# Nanobody design against a conjugal transfer protein

The target is a conjugal transfer protein from Enterococcaceae: MVIIKNPTISSIPTKSKYKPKVSDSDDTVDAKTTEEIDSFLKRFFKLYPKTNEKKLSYYVTNRALKPINKEYQFLELTSSNYSIKNNQIITQISVKYLDPLTKTIQISEFNLVLQKFKNWIIVK

The starting nanobody, numbered sequentially along its chain, is: QVQLVETGGGLVQAGGSLRLSCVASGGTIKLILMGWFRQAPGKERDFVAGINWDNGNTYYQDSVKGRFTISRDNAKNTVYLQMNSLKPEDTAVYYCKAVLQYYSNPYPVEDVWGRGTLVTVSS

Computed backbone of the complex, before any changes:
């Protein structure tokens, strides 16, 4: 299996317990909210590779993400850093996908801002 | 700085209707999400209804579906909440919330709250 790491802030390899600290916020998210966000992001990134614009619009606004139309299989969030700034959740995450056609591992990095209206919504 | 001003609150009998308005003003802004939350005495502030400014998608708390309708006027940066079939449990201070960006400043997304408008539903 081949691992392909996307070039974002990926010049520092992520180890099992190391998380890159690129946030300029010291505010921490409580354990309950962290669990909600983890669950939301796992569900979202499971559907994200195959979703269309219509389905995506229930999770994402402000054109923060666009459909990618890939048959990727979600494996895990390999790193996550959540903080609060201006009553919004700032996220820095790495998502591990399997490309089943090539049997390669894809690691994609995302910097997202979340808001909770009814449910969690990606707003940037 | 942007201000949100709510209007339309008041006293109404159960089964009645009210229409709330919220205007976002002050600055050149891009609205992203706008909506309504409410806080009853002794309770936390709860989501009521919201609207995605880009595509018009609406979101409702389950307890208000079919009774409340959120709508907008893009040109006036205004969101409305039509509240029908009001119940005493709808009594609360209703707050407008906006998620926005300033065009003149590449700062991150911000959220702004209004001061609230009281809705009282009597039996």
């Amino acid at each position: 299996m081949v691992i392909i790491k996307n070039p974002t802030i990926s010049s520092i390899p992520t180890k099992s317990k190391y998380k890159p600290k690129v946030s300029d916020s010291d505010d921490t998210v409580d354990a309950k909210t962290t669990e909600e966000i983890d669950s939301f992001l796992k569900r979202f990134f499971k559907l994200y590779p195959k979703t269309n614009e219509k389905k995506l619009s229930y999770y994402v606004t402000n054109r923060a993400l666009k459909p990618i139309n890939k048959e990727y299989q979600f494996l895990e969030l390999t790193s996550s850093n959540y903080s609060i700034k201006n009553n919004q959740i700032i996220t820095q995450i790495s998502v591990k996908y399997l490309d089943p056609l090539t049997k390669t591992i894809q690691i994609s990095e995302f910097n997202l801002v979340l808001q909770k209206f009814k449910n969690w919504i990606i707003v940037k | 700085q942007v201000q949100l001003v709510e209007t339309g609150g008041g006293l109404v009998q159960a089964g009645g209707s009210l229409r709330l308005s919220c205007v976002a003003s002050g600055g050149t802004i891009k609205l992203i999400l706008m909506g309504w939350f409410r806080q009853a005495p002794g309770k936390e502030r709860d989501f009521v209804a919201g609207i995605n400014w880009d595509n018009g998608n609406t979101y409702y708390q389950d307890s208000v579906k079919g009774r409340f309708t959120i709508s907008r006027d893009n040109a006036k940066n205004t969101v409305y909440l039509q509240m029908n079939s009001l119940k005493p449990e709808d009594t609360a201070v209703y707050y407008c919330k906006a998620v926005l960006q300033y065009y003149s400043n590449p700062y991150p997304v911000e959220d702004v709250w209004g001061r609230g408008t009281l809705v009282t539903v009597s039996s």

All structures and changes in binding described here come from computation, not from measurement.

## CDR2 and the surface around target Phe117

What happens when the binder's CDR2 receives p.Asp54Thr and p.Tyr59Ile? Asp54 hydrogen-bonds to the backbone of target Asn62, and Tyr59 rests against target Ile121. The design ranks far lower than the starting nanobody. It has no reliable modelled pose, but the two β-branched replacements may be unable to reach the old partners.

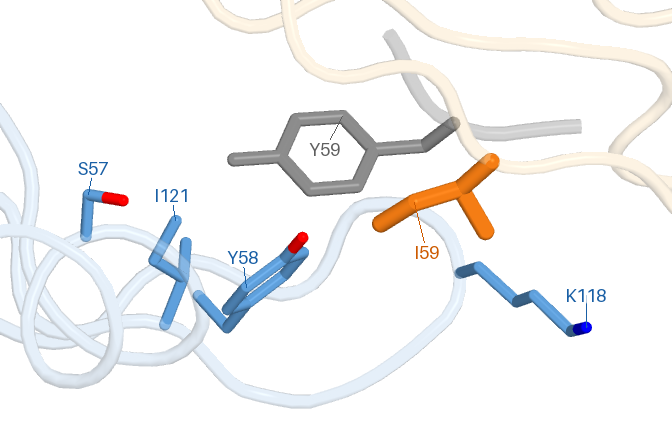
The p.Tyr59Ile edit, with the old side chain in gray, the new one in orange, and target Ser57, Tyr58, Lys118 and Ile121 in blue. Here and below, any dashes link polar atoms that lie close in one sampled model; the discussion ignores those that don't recur across predictions.

How does CDR3 respond to p.Val99Tyr with p.Glu110Thr? Binder Val99 lies against target Gln115 and Phe117, while Glu110 grazes target Gln88. The pair is predicted to be strongly deleterious. No convincing complex emerges, perhaps because a tyrosine ring crowds a space that fits valine.

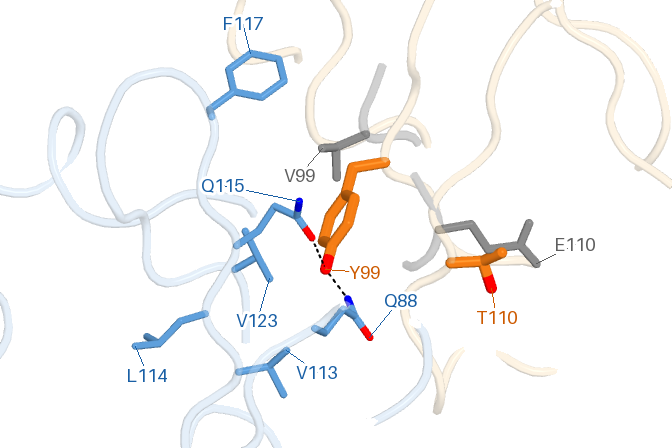
The p.Val99Tyr and p.Glu110Thr edits near target Gln88, Gln115 and Phe117.

What about p.Leu33Met and p.Gly35Ser in CDR1? Binder Leu33 sits against target Thr61 and Phe117, and Gly35 just reaches the same phenylalanine. This design is far inferior to the start by the score. Its placement is uncertain; flexible methionine may fit less snugly, or serine may intrude beside the ring.

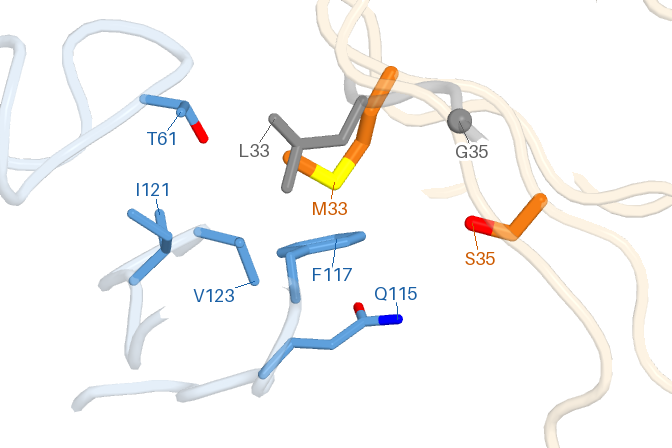
The p.Leu33Met and p.Gly35Ser edits beside target Thr61, Phe117 and Ile121.

## The target's Ser57 to Asn62 stretch and neighboring contacts

What follows from combining p.Ile32Val, p.Asn52Arg, p.Asp54Leu and p.Val109Ala? Binder Ile32 contacts target Thr61 and Asn62, to which binder Asn52 and Asp54 respectively hydrogen-bond. Val109 meets target Gln88 and Lys124. The combination ranks far below the start and yields no dependable pose. Trimming two nonpolar side chains while replacing two hydrogen-bonding ones plausibly removes too much, though no single edit can be blamed.

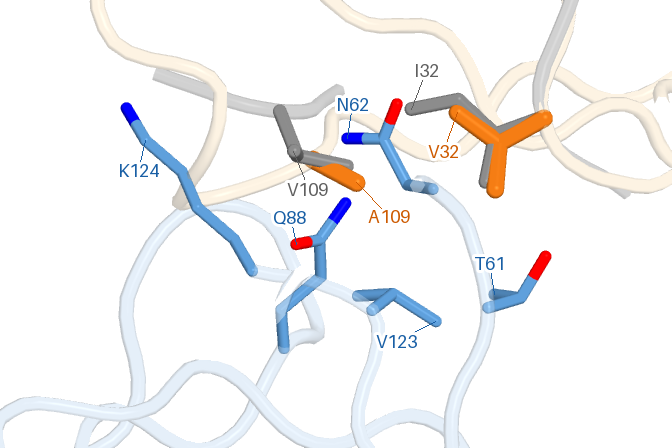
The p.Val109Ala and p.Ile32Val edits, laid onto the earlier pose, with target Thr61, Asn62, Gln88 and Lys124.

How do two added acids, p.Gly35Glu and p.Asn57Asp, fare? Binder Gly35 lies at the edge of target Phe117, and Asn57 hydrogen-bonds to both the backbone and side chain of target Ser57. The predicted effect is strongly deleterious, with no trustworthy pose. Glutamate may force a charge against the ring, and aspartate lacks the amide that lets asparagine donate hydrogen bonds.

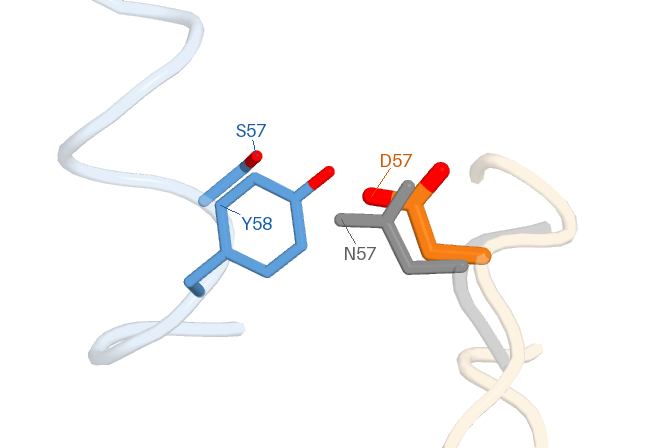
The p.Asn57Asp edit, overlaid on the earlier pose, beside target Ser57 and Tyr58.

What do p.Leu33Lys and p.Asp111Asn do together? Binder Leu33 contacts target Thr61 and Phe117, whereas Asp111 only skims target Asn86, Asn87, Gln88 and Gln115. By the score, the result is far inferior to the start. The binder cannot be placed reliably, possibly because lysine brings a charge into a largely nonpolar contact.

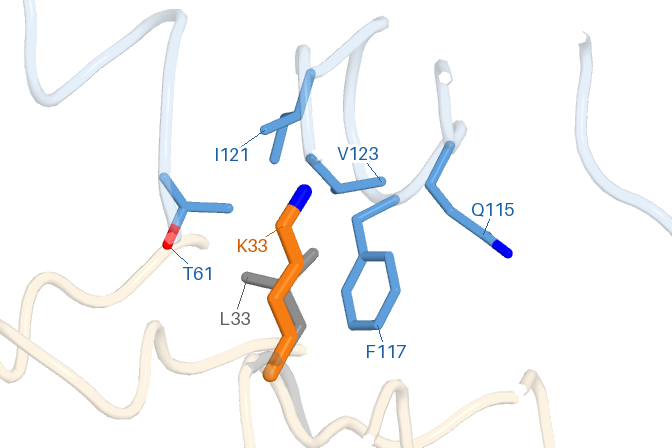
The p.Leu33Lys edit, laid onto the earlier pose, among target Thr61, Phe117 and Ile121.

Where does p.Asp54Gln with p.Lys97His lead? Binder Asp54 bonds to the backbone of target Asn62, while Lys97 hydrogen-bonds to target Gln115 and lies along Phe117. The design ranks higher than the start and becomes the best design so far, carrying both edits forward.

Gln54 keeps the backbone bond and adds hydrogen bonds to target Thr61 and Asn62, whereas His97 makes only glancing contact. Binder Tyr59 gains contact with target Phe117 and Lys118, and the backbone of binder Tyr60 bonds to that lysine, although binder Val99 leaves Phe117. Glutamine's longer reach and ability to donate hydrogen bonds may explain the gain, but the edits are not tested separately.

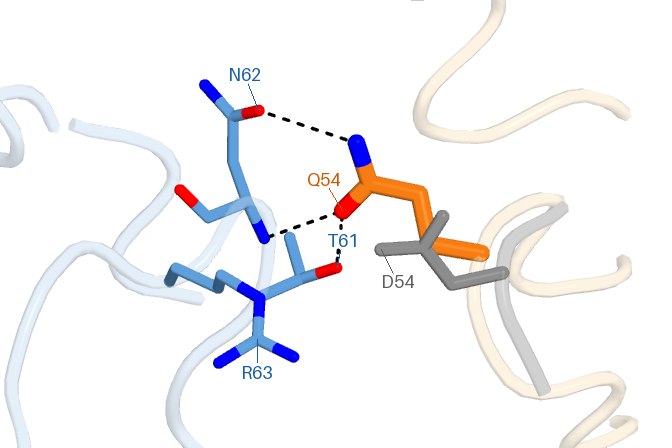
The p.Asp54Gln edit near target Thr61, Asn62 and Arg63, with the old binder laid onto the new pose.

## Nonpolar contacts and the CDR2 tip

What is the effect of p.Leu33Ile with p.Asp111Asn? Binder Leu33 now touches target Phe117 and Ile121, and Asp111 hydrogen-bonds to target Asn87. The design ranks far lower than the best design so far, and its pose is unresolved. Isoleucine is as large as leucine but branches nearer the backbone, so shape may matter here as well as hydrophobicity.

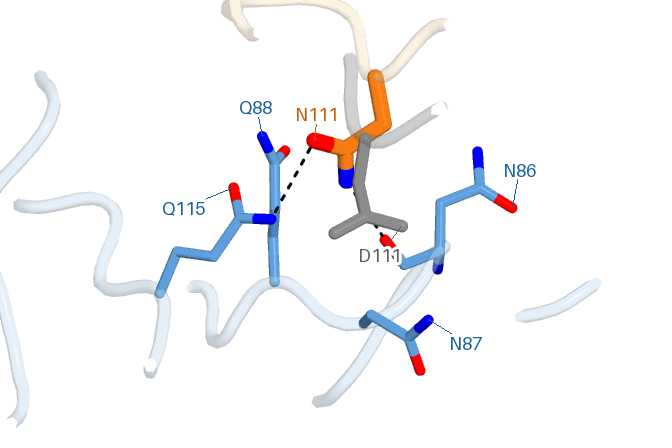
The p.Asp111Asn edit beside target Asn86, Asn87, Gln88 and Gln115.

How do the larger side chains of p.Leu33Tyr and p.Val109Leu compare? Binder Leu33 sits on target Phe117 and Ile121, and Val109 leans on target Lys124. Together the edits are predicted to be strongly deleterious. Crowding at either site is possible, but there is no credible pose to confirm it.

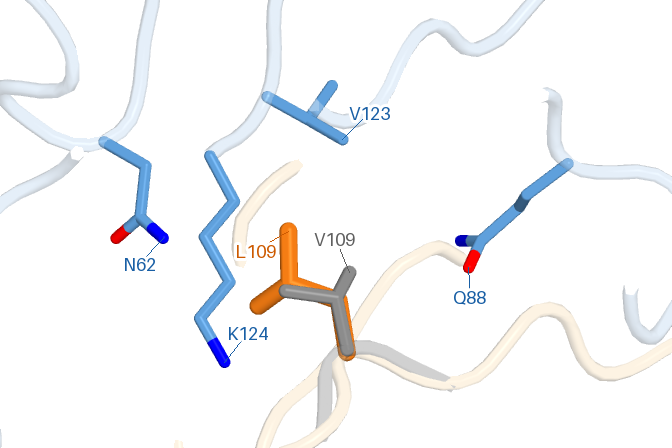
The p.Val109Leu edit, overlaid on the earlier pose, with target Gln88, Val123 and Lys124.

What if CDR2 takes p.Gln54Arg and p.Asn55His? Binder Gln54 hydrogen-bonds to target Thr61 and Asn62, while Asn55 brushes target Ser57. This design is far inferior by the score and has no settled pose. Arginine's side chain donates hydrogen bonds but does not accept them, so it may fail to reproduce glutamine's network.

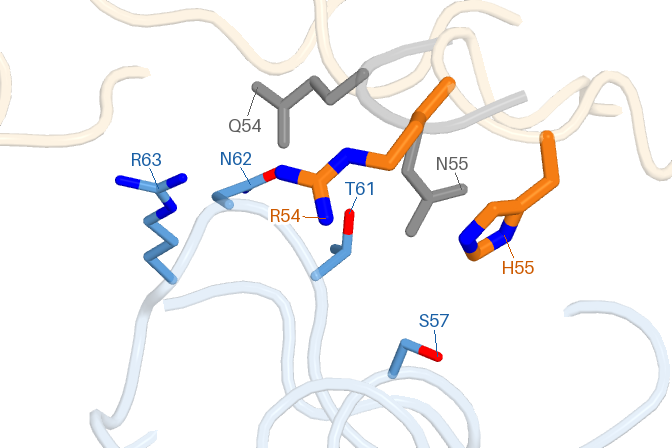
The p.Gln54Arg and p.Asn55His edits near target Ser57, Thr61, Asn62 and Arg63.

## CDR3, the target's Asn86 loop and Lys124

What comes of p.Pro106Glu with p.Asp111Asn? Binder Pro106 has no lasting target contact, and Asp111 bonds to target Asn87. The pair is predicted to be beneficial, and both edits enter the best design so far.

Asn111 hydrogen-bonds to target Gln115 and the backbone of target Asn86. Glu106 only approaches target Lys124, while binder Val109 regains contact with target Gln88. An amide donor may suit this loop, and the new acid may attract the lysine. Since Asn111 is accommodated here, the earlier losses involving it more likely arise from replacing binder Leu33.

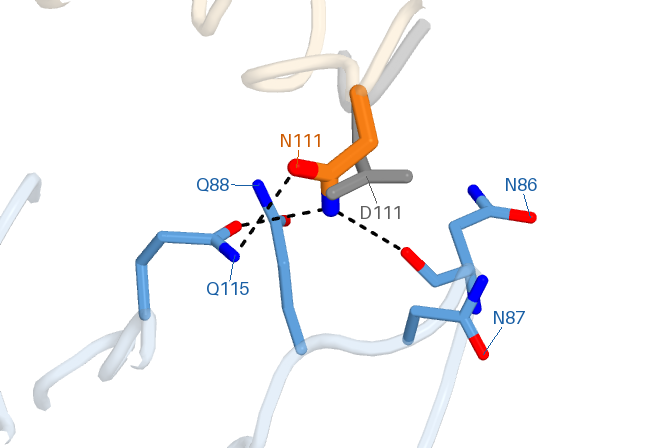
The p.Asp111Asn edit with target Asn86, Asn87, Gln88 and Gln115.

What does one more carbon at each site do in p.Val109Leu and p.Asn111Gln? Binder Val109 contacts target Gln88, Val123 and Lys124, and Asn111 links target Asn86 and Gln115. The design ranks far lower than the best design so far. Leu109 loses Gln88, and Gln111 keeps only the bond to Asn86. Binder Gln54 also loses a bond to target Asn62, and binder His97 leaves target Phe117, suggesting that the extra length shifts the wider interface.

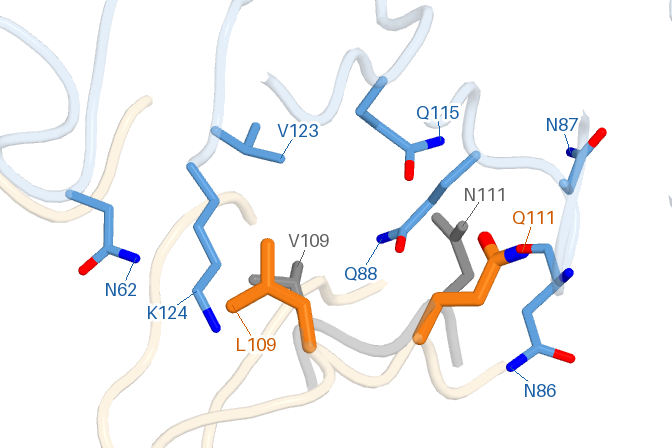
The p.Val109Leu and p.Asn111Gln edits among target Asn86, Gln88, Gln115, Val123 and Lys124.

How does the set p.His97Lys, p.Leu100Phe, p.Gln101Glu and p.Pro108Asp perform? Binder His97 rests on target Phe117, Gln101 hydrogen-bonds to target Asn62, and neither Leu100 nor Pro108 touches the target consistently. The result is superior by the score, so all four edits pass into the best design so far.

Restored Lys97 again bonds to target Gln115 while lying against Phe117. Glu101 retains the Asn62 bond and adds a salt bridge to target Lys124, which binder Asp108 grazes and the Glu106 backbone now hydrogen-bonds. Phe100 finds no steady partner. Binder Leu33 and Val99 gain packing, while Tyr59 loses some and Asn111 gives up its bond to target Gln115. The salt bridge and restored lysine are plausible contributors, though neither is isolated.

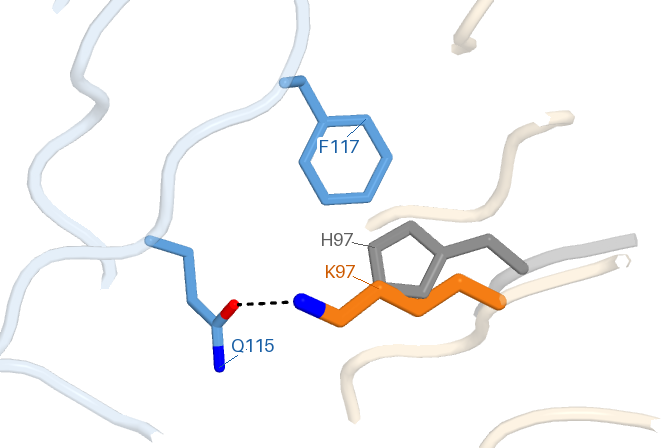
The p.His97Lys edit beside target Gln115 and Phe117.

What changes with p.Tyr107Phe and p.Asn111Tyr? Binder Tyr107 lightly touches target Lys124, and Asn111 bonds to the backbone of target Asn86. These edits are predicted to be strongly deleterious. Phe107 has no stable contact, while Tyr111 bonds to the backbone of target Asn87 and lies against Asn87 and Gln88. Binder Val109 loses Gln88, and binder Asn57 and Tyr59 lose target Tyr58, so the bulky ring may make its contacts at the expense of others.

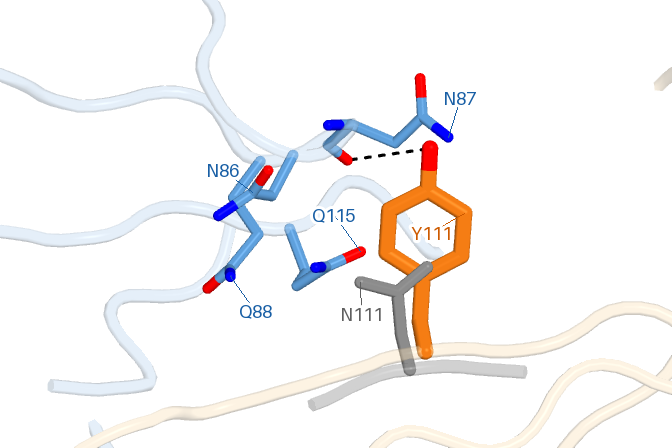
The p.Asn111Tyr edit near target Asn86, Asn87, Gln88 and Gln115.

## Target Phe117 and the surrounding polar residues

What results from p.Gly50Ser with p.Glu101Asp? Binder Gly50 just reaches target Phe117, and Glu101 connects target Asn62 and Lys124. The design ranks lower than the best design so far. Ser50 settles against Phe117, but Asp101 loses both the salt bridge and the hydrogen bond. Binder contacts with target Ser57 and Tyr58 also fall away. Aspartate keeps the charge but is probably too short to span both partners.

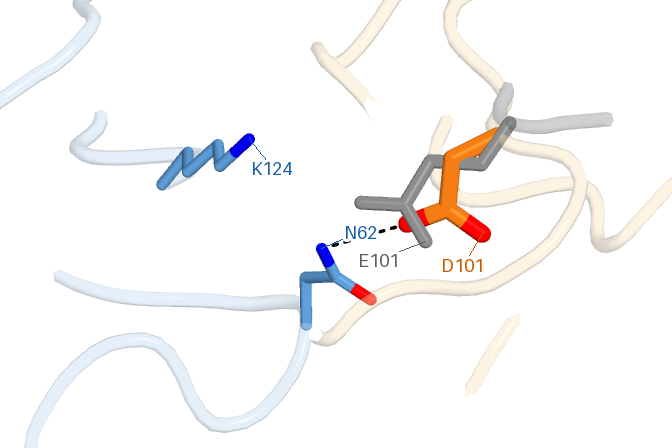
The p.Glu101Asp edit with target Asn62 and Lys124.

How does p.Leu33Tyr fare alongside p.Asn111Leu? Binder Leu33 nestles against target Thr61, Phe117 and Ile121, and Asn111 bonds to the backbone of target Asn86. The design is far inferior by the score, with no reliable placement. Tyrosine may overfill the first site, and a leucine side chain cannot hydrogen-bond at the second.

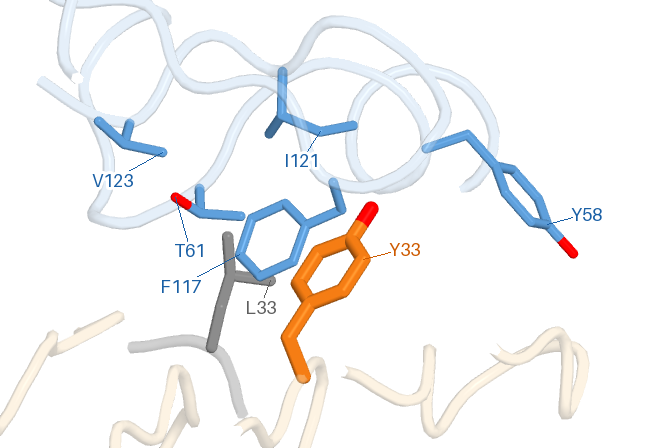
The p.Leu33Tyr edit among target Tyr58, Thr61, Phe117 and Ile121.

What happens with p.Tyr107His and p.Asn111Tyr? Binder Tyr107 skims target Lys124, while Asn111 holds the backbone of target Asn86. The pair ranks far lower than the best design so far. The His107 backbone bonds to Lys124, and Tyr111 bonds to the backbone of target Asn87 while contacting Asn87, Gln88 and Gln115. Binder Glu110 loses its bond to Asn86. Both Tyr111 designs give up the Asn86 backbone bond, suggesting that added packing does not replace it.

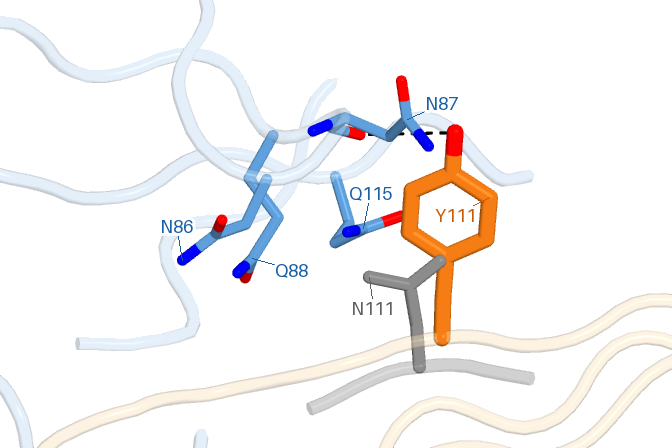
The p.Asn111Tyr edit beside target Asn86, Asn87, Gln88 and Gln115.

## The whole interface

The best design overall ranks far higher than the start and has a confidently modelled interface. Its sequence is: QVQLVETGGGLVQAGGSLRLSCVASGGTIKLILMGWFRQAPGKERDFVAGINWQNGNTYYQDSVKGRFTISRDNAKNTVYLQMNSLKPEDTAVYYCKAVFEYYSNEYDVENVWGRGTLVTVSS

It carries p.Asp54Gln, p.Leu100Phe, p.Gln101Glu, p.Pro106Glu, p.Pro108Asp and p.Asp111Asn.

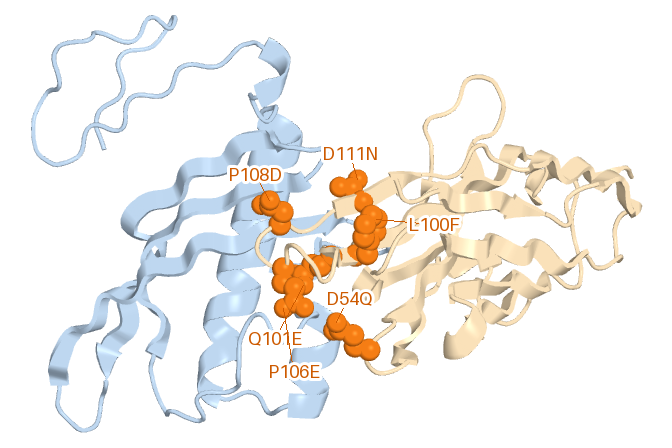
The final complex, with the target in pale blue, the binder in pale orange and side chains that differ from the start as orange spheres.

The predictions favor a close nonpolar fit around target Phe117, supplied by binder Leu33, Phe37, Phe47, Val99 and the stem of Lys97. Around it, they favor polar groups of suitable length: amides at binder positions 54, 57 and 111 for target Asn62, Ser57 and the Asn86 backbone, respectively. Binder acids Asp62 and Glu101 pair with target Lys118 and Lys124, and compact binder Val109 fits against target Gln88 and Lys124.

They disfavor replacing binder Leu33, enlarging positions 35, 99 or 111, resizing Val109, shortening Glu101, or putting threonine, leucine or arginine at position 54. Because every design combines edits, each of these preferences remains an inference.